How can a binder grip a surface that mixes charge with grease? This site on the Insertion element IS136 uncharacterized protein of Agrobacterium tumefaciens combines acidic side chains and an arginine, a hydrophobic helical patch, and a strand with polar backbone groups. The binder is a nanobody. All structures and outcomes here are computed rather than measured, so they may be mistaken.

Target sequence: MGNHAMLLEKHTAVRKGRLHDGKVMVMRSNLRWCSDGLEFACWNGEVIRLAFIIDAFDREIIAWTAVANAGISGSDVRDMMLEAVEKRFHATRAPHAIEHLSDNGSAYTARDTRLFAQALNLTPCFTPVASPQSNGMSEAFVKTLKRDYIRISALPDAQTALRLIDGWIEDYNEIHPHSALKMASPRQFIRAKSI

Starting nanobody: QVQLQESGGGLVQPGGSLRLSCAASGFPLFLVKMSWVRQAPGEGREWVSTIEKFTGTTYYADSVEGRFTIARDNVKNTLYLLMDSLKSDDTAVYYCARLRVKNGRPSYDYWGQGTQVTVSS

Folding the sequences together gives this model.
């Protein structure tokens, strides 16, 4: 266990990259998923709250859920976790443990959510209190969604916003270029790796 | 491949009891919400009962609360509906169905073939 670079070249399953300022560098898909949420207002004052799961390596938004004029519940988070596992593995349990990083919000820290995550083979991990940089993948997505989708869309009411979110996420995953992926979209990056 | 198979229906007199079973394969029942839904002749589908994923919290339609009990056996991967104090209004085909909720909107992604319950004198 001396040299991290040499160990990473020989061991790819659960190897962390370099650690600095609380970040974990992930070297392949399905080693760490990050989850967070955002809120935004429609023109009529209705509020949308959206939660999502993003892969820390390939940057795909694997699953998401949104509600109007309400908070994201623990039940919503658990539904989203199951959806993410099913989308990536076509099964109800991941084939290996995946870190599931989130903030310390009550929906994520609840006992039922932690036990449910473990039943899916997700390992709950939480950002340190007062250290939001530890979930930088989620922050990058939030900024992109607000800048490139929300701010440029007509959002008269919650019904309209809820209808548009699926198209935004699909466009993000299929089309939106990422500098971290050498200007590929998440799904272009995933497809290139599988060939 | 997800499959749901109901059984246990039959003819019963008013005031009688019946237990319906729904054998599930292809997924663990405790990870998803499961419902019983019934359809009387010539009518639309009526929600009967739901059991919450993992926690097992139960919900009932007003028309059956206090008379019906939904239960889940995680070892046998089987859902049950225990029906007591049956009335003629309970006559229907009973389906078990897997419930998904997305964006506050419920939908059923898999259904069994149904089992007939007939309550008549």
């Amino acid at each position: 266990m001396g040299n991290h670079a040499m160990l990473l070249e020989k061991h790819t399953a659960v190897r962390k990259g370099r650690l600095h300022d609380g970040k974990v560098m992930v070297m392949r898909s399905n080693l760490r998923w990050c989850s967070d949420g955002l809120e935004f207002a429609c023109w009529n004052g209705e509020v949308i709250r959206l939660a999502f799961i993003i892969d820390a390596f390939d940057r795909e938004i694997i699953a998401w859920t949104a509600v109007a004029n309400a908070g994201i519940s623990g039940s919503d988070v658990r539904d989203m976790m199951l959806e993410a596992v099913e989308k990536r593995f076509h099964a109800t349990r991941a084939p290996h443990a995946i870190e599931h990083l989130s903030d310390n919000g009550s929906a994520y820290t609840a006992r039922d959510t932690r036990l449910f995550a473990q039943a899916l083979n997700l390992t709950p991990c939480f950002t340190p209190v007062a250290s939001p940089q530890s979930n930088g993948m989620s922050e990058a997505f939030v900024k992109t969604l607000k800048r490139d989708y929300i701010r440029i869309s007509a959002l008269p009411d919650a019904q309209t916003a809820l209808r548009l979110i699926d198209g935004w996420i699909e466009d993000y995953n299929e089309i939106h270029p990422h500098s971290a992926l050498k200007m590929a979209s998440p799904r272009q990056f995933i497809r290139a790796k599988s060939i | 491949q997800v499959q749901l198979q109901e059984s246990g229906g039959g003819l019963v007199q008013p005031g009688g009891s019946l237990r319906l079973s729904c054998a599930a394969s292809g997924f663990p029942l405790f990870l998803v919400k499961m419902s019983w839904v019934r359809q009387a002749p010539g009518e639309g589908r009526e929600w009967v009962s739901t059991i919450e994923k993992f926690t097992g919290t139960t919900y009932y339609a007003d028309s059956v609360e206090g008379r019906f009990t939904i239960a889940r056996d995680n070892v046998k991967n089987t859902l049950y509906l225990l029906m007591d104090s049956l009335k003629s209004d309970d006559t229907a085909v009973y389906y078990c169905a897997r419930l998904r909720v997305k964006n506050g909107r419920p939908s059923y992604d898999y259904w069994g073939q149904g089992t007939q319950v007939t309550v008549s004198s």

Numbering runs sequentially along each chain, not by an antibody scheme. Each trial edits the baseline, the best design so far, and is compared with it.

## Trial 1: L31T

Q: In the binder's CDR1, Leu31 rests against the target's Thr92, Phe116 and Leu120. What does L31T do?

A: Predicted affinity decreases sharply, and the edit is dropped. No reliable bound arrangement emerges, but threonine is probably too short and polar for this hydrophobic patch.

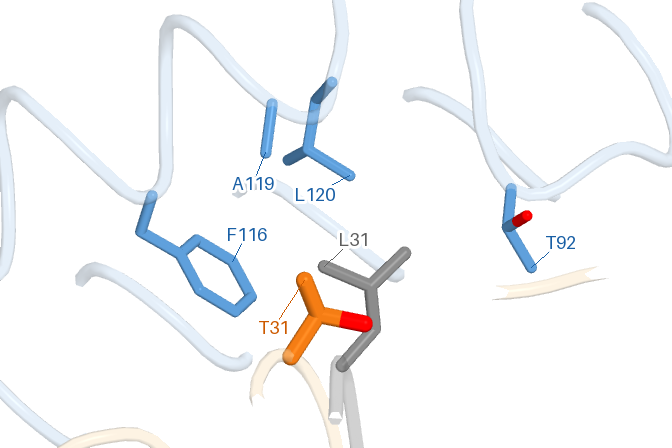
L31T, with the old side chain gray, the new one orange, and target residues Thr92, Phe116, Ala119 and Leu120 blue. In every panel, a dashed line is a polar contact in that particular model; the text counts only contacts that most of the models share.

## Trial 2: E52N

Q: The binder's Glu52, in CDR2, only grazes target Ser75. How does E52N fare?

A: It is inferior by the score and is not kept. Asn52 stays just as peripheral, while contacts with target Thr92 and the Trp64 backbone give way to others near the target's N-terminus. Removing the charge may shift the whole binder.

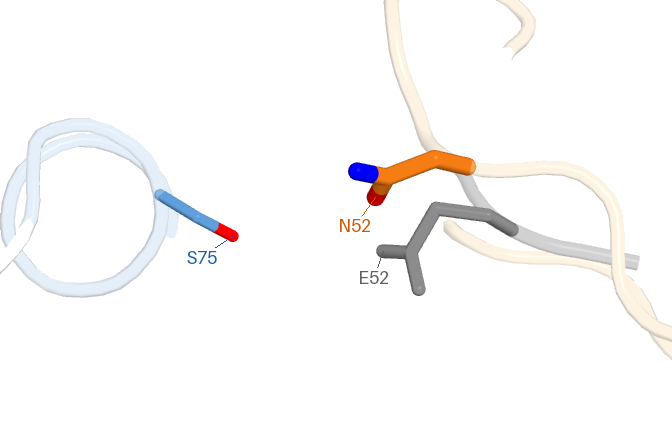
E52N beside target Ser75.

## Trial 3: F54M

Q: Phe54 in CDR2 lies against the target's Leu115 and Phe116. What follows from F54M?

A: Predicted affinity is about the same, so the baseline stands. Met54 touches target Asp112 and Phe116. Binder Leu31 loses contacts while binder Arg98 gains a salt bridge to target Glu86, changes that may offset each other.

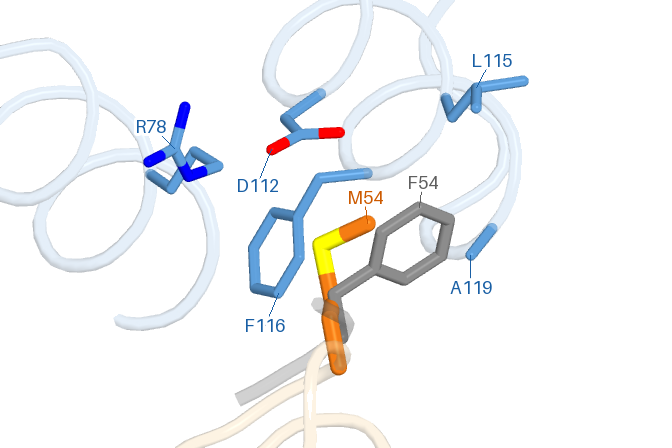
F54M among target Asp112, Leu115 and Phe116.

## Trial 4: P28E/K33Y

Q: In CDR1, Pro28 sits against target Thr92, and Lys33 brushes target Ser75. What happens with P28E/K33Y?

A: The pair is predicted to diminish binding slightly and is set aside. Glu28 forms a backbone hydrogen bond to Thr92 and a salt bridge with target Arg93, and Tyr33 hydrogen-bonds to Ser75. These polar bonds may not repay the cost of shedding water, though neither edit is isolated.

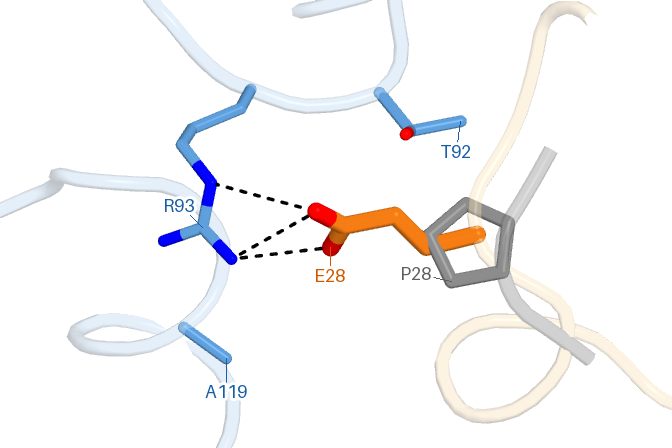
P28E near target Thr92 and Arg93.

## Trial 5: V101Y

Q: Val101 in CDR3 hardly reaches target Asp79. What is the effect of V101Y?

A: Predicted affinity decreases, so valine stays. Tyr101 presses against Asp79, but hydrogen bonds from binder Lys53 to target Ser75 and from binder Lys102 to target Trp64 are lost. The ring may displace its neighbours.

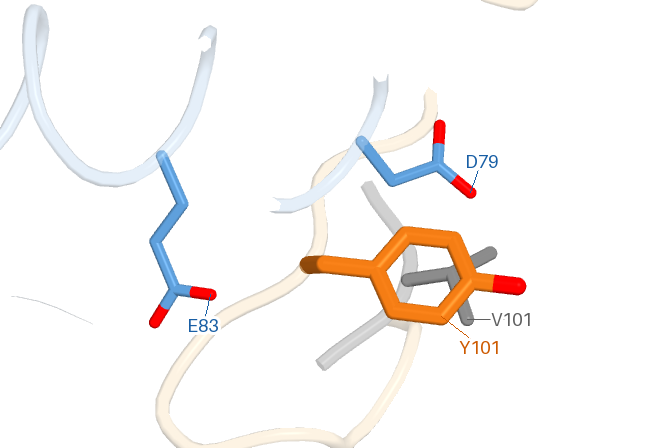
V101Y near target Asp79 and Glu83, with the old binder laid onto the new pose.

## Trial 6: F30R/K53A

Q: Phe30 in CDR1 skims target Ala119. Lys53 in CDR2 hydrogen-bonds to target Ser75, forms a salt bridge with target Asp79, and lies against target Arg78 and Phe116. What does F30R/K53A do?

A: It is predicted to boost binding and becomes the baseline. Arg30 remains marginal and Ala53 makes no lasting contact, but the binder's Lys33 and Glu52 now hydrogen-bond to Ser75. Relief of repulsion between Lys53 and Arg78 is plausible, although the gain cannot be assigned to either edit alone.

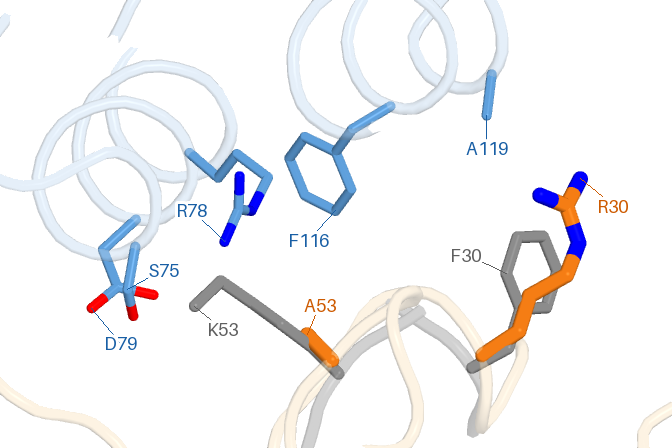
F30R/K53A with target Ser75, Arg78, Asp79, Phe116 and Ala119.

## Trial 7: K33H

Q: Binder Lys33 now has a hydrogen bond to target Ser75 and a salt bridge with target Asp79. How does K33H compare?

A: Predicted affinity increases, and His33 joins the baseline. It both leans on Asp79 and hydrogen-bonds to it, while binder Phe54 gains contact with target Asp112. A compact ring may fit here better than a flexible lysine.

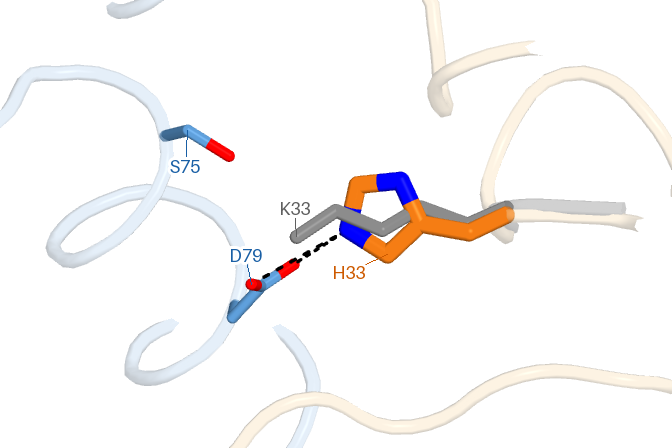
K33H beside target Ser75 and Asp79.

## Trial 8: R30Y/N103S

Q: Binder Arg30 grazes target Ala119, while Asn103 in CDR3 touches target Trp64 and hydrogen-bonds to the backbone of target Ala66. What comes of R30Y/N103S?

A: The design is about level by the score, and neither edit is kept. Tyr30 stays at the margin. Ser103 retains the Ala66 bond and adds a backbone hydrogen bond to target Thr65, perhaps compensating for leaving Trp64.

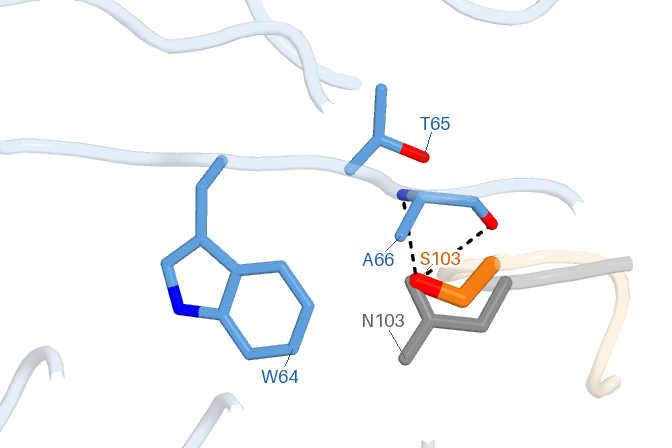
N103S along target Trp64, Thr65 and Ala66.

## Trial 9: R30Y/A53V

Q: Binder Arg30 lies at the fringe by target Ala119, and binder Ala53 has no stable partner. What does R30Y/A53V do?

A: Predicted affinity decreases greatly, so the baseline holds. Val53 reaches target Phe116, but binder His33 no longer leans on target Asp79, and binder Pro28 and Thr55 lose contacts. Tyr30 is still marginal and was tolerated in trial 8, which suggests that valine fits poorly in this setting.

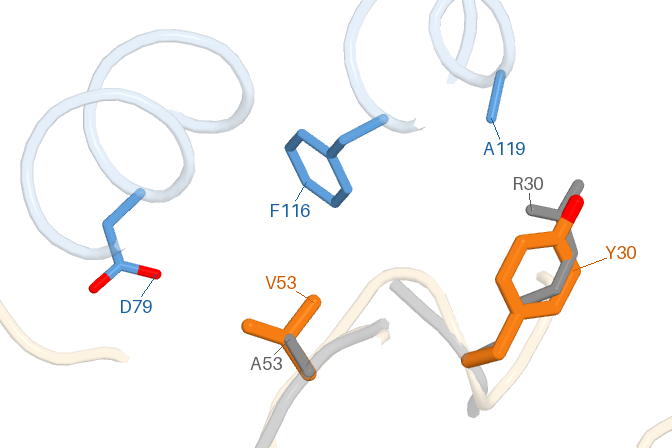
R30Y/A53V with target Asp79, Phe116 and Ala119.

## Trial 10: T55H/G104Y

Q: Thr55 in CDR2 contacts target Asp112, and Gly104 in CDR3 just brushes target Ala66. How does T55H/G104Y fare?

A: The pair is predicted to diminish binding and is dropped. His55 hydrogen-bonds to Asp112, and Tyr104 nestles among target Ala5, Val67, Ala68 and Leu162. However, binder Phe54 leaves target Leu115, and binder Arg100 loses its salt bridge to target Glu86. The new contacts may come at the expense of better ones.

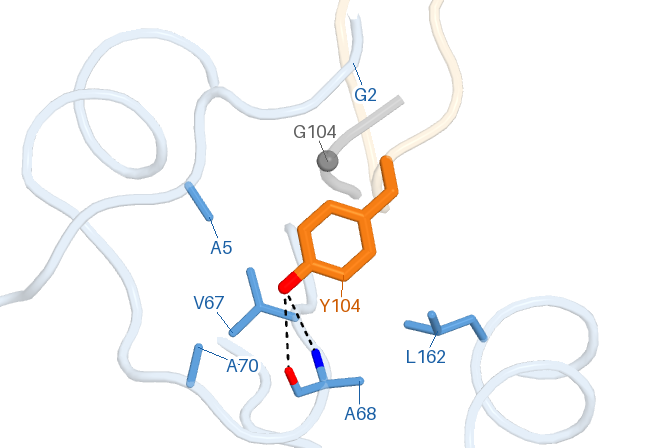
G104Y among target Ala5, Val67, Ala68 and Leu162.

## Trial 11: R30V/H33K

Q: Binder Arg30 skims target Ala119, and binder His33 hydrogen-bonds to target Asp79. What happens with R30V/H33K?

A: By the score it is inferior, and it is discarded. Val30 finds no regular partner. Lys33 regains its bonds to target Ser75 and Asp79, but binder Glu52 sits near the like-charged Asp79. Undoing trial 7 could account for the loss.

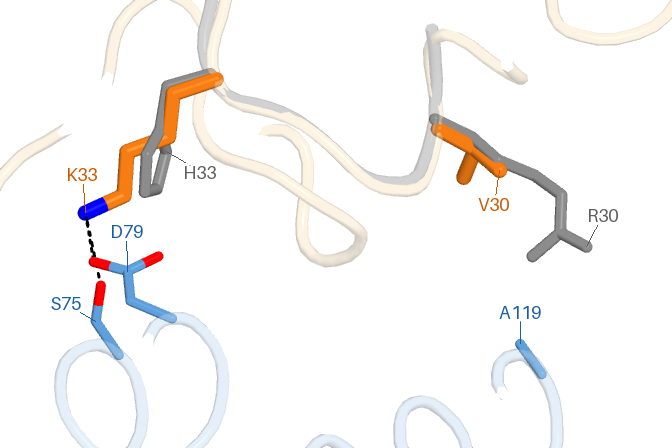
R30V/H33K with target Ser75, Asp79 and Ala119.

## Trial 12: F54L

Q: Binder Phe54 now spans target Asp112, Leu115 and Phe116. What is the effect of F54L?

A: Predicted affinity decreases, and phenylalanine stays. Leu54 misses Leu115, and neighbouring Thr55 loses its contact with Asp112. The broader aromatic ring probably covers this helix better.

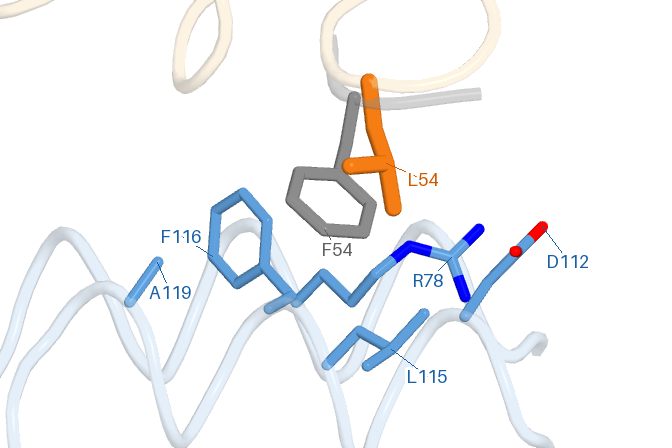
F54L among target Asp112, Leu115 and Phe116.

## Trial 13: N103S

Q: Binder Asn103 meets target Trp64 and the Ala66 backbone. What does N103S do alone?

A: Predicted affinity is essentially unchanged, so asparagine remains. Ser103 again hydrogen-bonds to target Thr65 and Ala66, suggesting that either small polar residue suits the strand. The match with trial 8 also implies that R30Y was roughly neutral there.

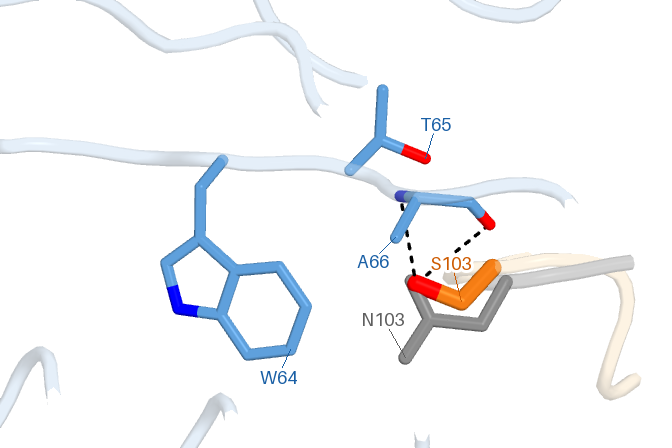
N103S beside target Trp64, Thr65 and Ala66.

## Trial 14: F54M/N103G

Q: Binder Phe54 covers target Asp112, Leu115 and Phe116, while binder Asn103 holds target Trp64 and Ala66. How does F54M/N103G compare?

A: It is inferior by the score and is not adopted. Met54 keeps only Phe116, and Gly103 has only a backbone hydrogen bond to target Thr65. Methionine was neutral on an earlier baseline, so glycine's flexibility or the combined loss of contact may be responsible.

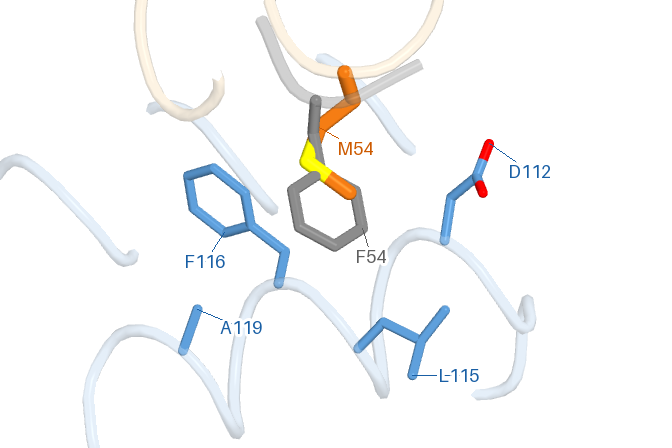
F54M with target Asp112, Leu115, Phe116 and Ala119.

## Trial 15: H33K/A53V

Q: Binder His33 engages target Asp79, and binder Ala53 makes no persistent contact. What follows from H33K/A53V?

A: Predicted affinity increases slightly, and both edits enter the baseline. Lys33 bonds to target Ser75 and Asp79, binder Glu52 forms a salt bridge with target Arg78, and binder Leu31 returns to target Thr92 and Leu120. Val53 itself has no consistent contact. Each edit appeared in an inferior design earlier, so the positions seem coupled, with valine perhaps seating the loops well only alongside Lys33.

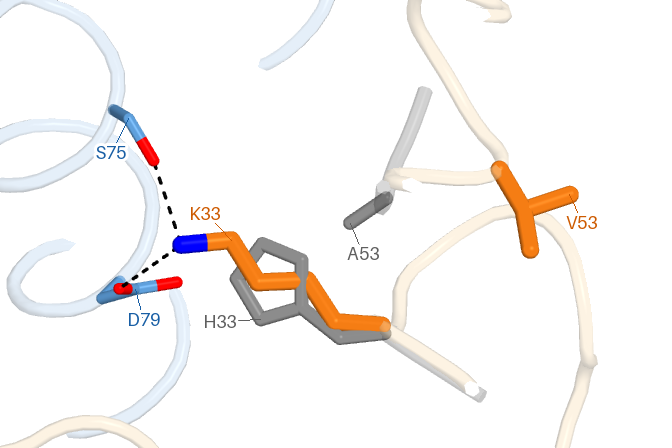
H33K/A53V near target Ser75 and Asp79.

## Trial 16: K33N/K102Y

Q: Binder Lys33 bonds to target Ser75 and Asp79. Lys102 in CDR3 lies against target Trp64, hydrogen-bonds to its backbone and forms a salt bridge with target Glu83. What does K33N/K102Y do?

A: It is predicted to diminish binding severely and is rejected. The complex cannot be placed with confidence, so the new contacts are unknown. Removing positive charges that face an acidic helix is a likely cause, with each edit's share unresolved.

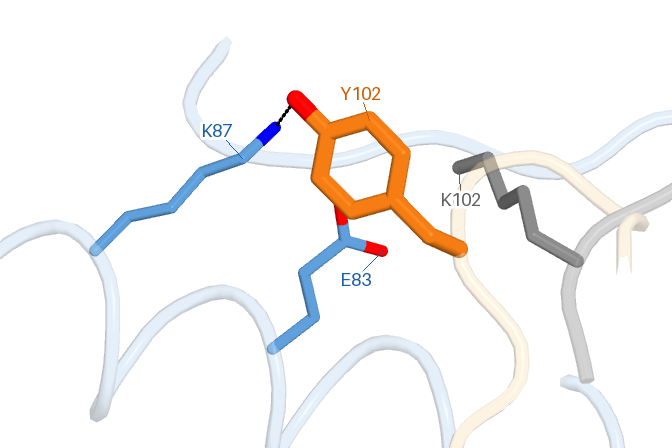
K102Y near target Glu83 and Lys87, with the old binder laid onto the new pose.

## Trial 17: L31Y

Q: Binder Leu31 sits among target Thr92, Phe116 and Leu120. How does L31Y fare?

A: Predicted affinity decreases, so leucine stays. Tyr31 keeps those partners, reaches target Ala119 and hydrogen-bonds to its backbone. The contacts alone do not explain the loss.

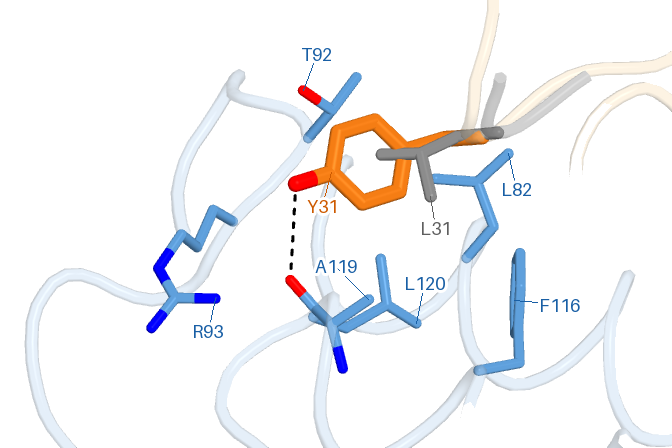
L31Y among target Thr92, Phe116, Ala119 and Leu120.

## What this target wants

The best design is the baseline from trial 15, far superior to the start by the score and with a confidently predicted interface. Its net change is F30R/K53V, since position 33 has returned to lysine.

Final nanobody: QVQLQESGGGLVQPGGSLRLSCAASGFPLRLVKMSWVRQAPGEGREWVSTIEVFTGTTYYADSVEGRFTIARDNVKNTLYLLMDSLKSDDTAVYYCARLRVKNGRPSYDYWGQGTQVTVSS

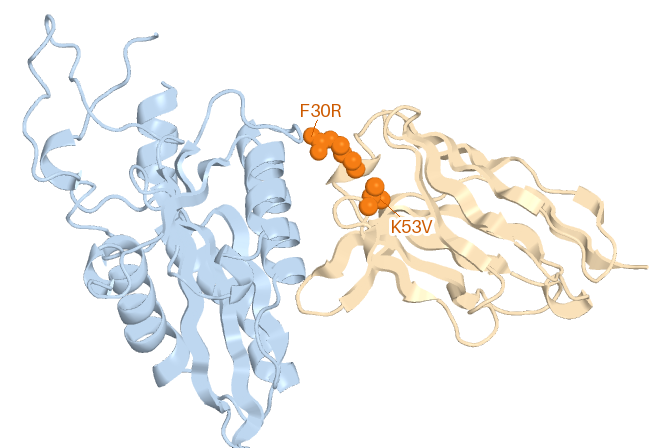
The final complex, with the target pale blue, the binder pale orange, and the side chains changed by F30R/K53V as orange spheres.

On the hydrophobic patch around target Phe116, the predictions favor binder Leu31 and Phe54, flanked by Pro28 and Thr55. Leucine outperforms both threonine and tyrosine at 31. At 54, phenylalanine beats leucine, and methionine matches it in the starting design.

Along the charged helix, they favor complementary pairs: binder Lys33, Lys102 and Arg100 against target Asp79, Glu83 and Glu86, respectively, and binder Glu52 against target Arg78. Binder position 53 seems best small and uncharged, with valine accompanying Lys33 or alanine accompanying His33. At the target strand, asparagine or serine serves at binder position 103.

The predictions argue against stripping those paired charges, and probably against placing lysine beside target Arg78. They also discourage adding bulk merely to gain contacts: designs with tyrosine at binder position 31, 101 or 104 make new contacts yet have lower predicted affinity.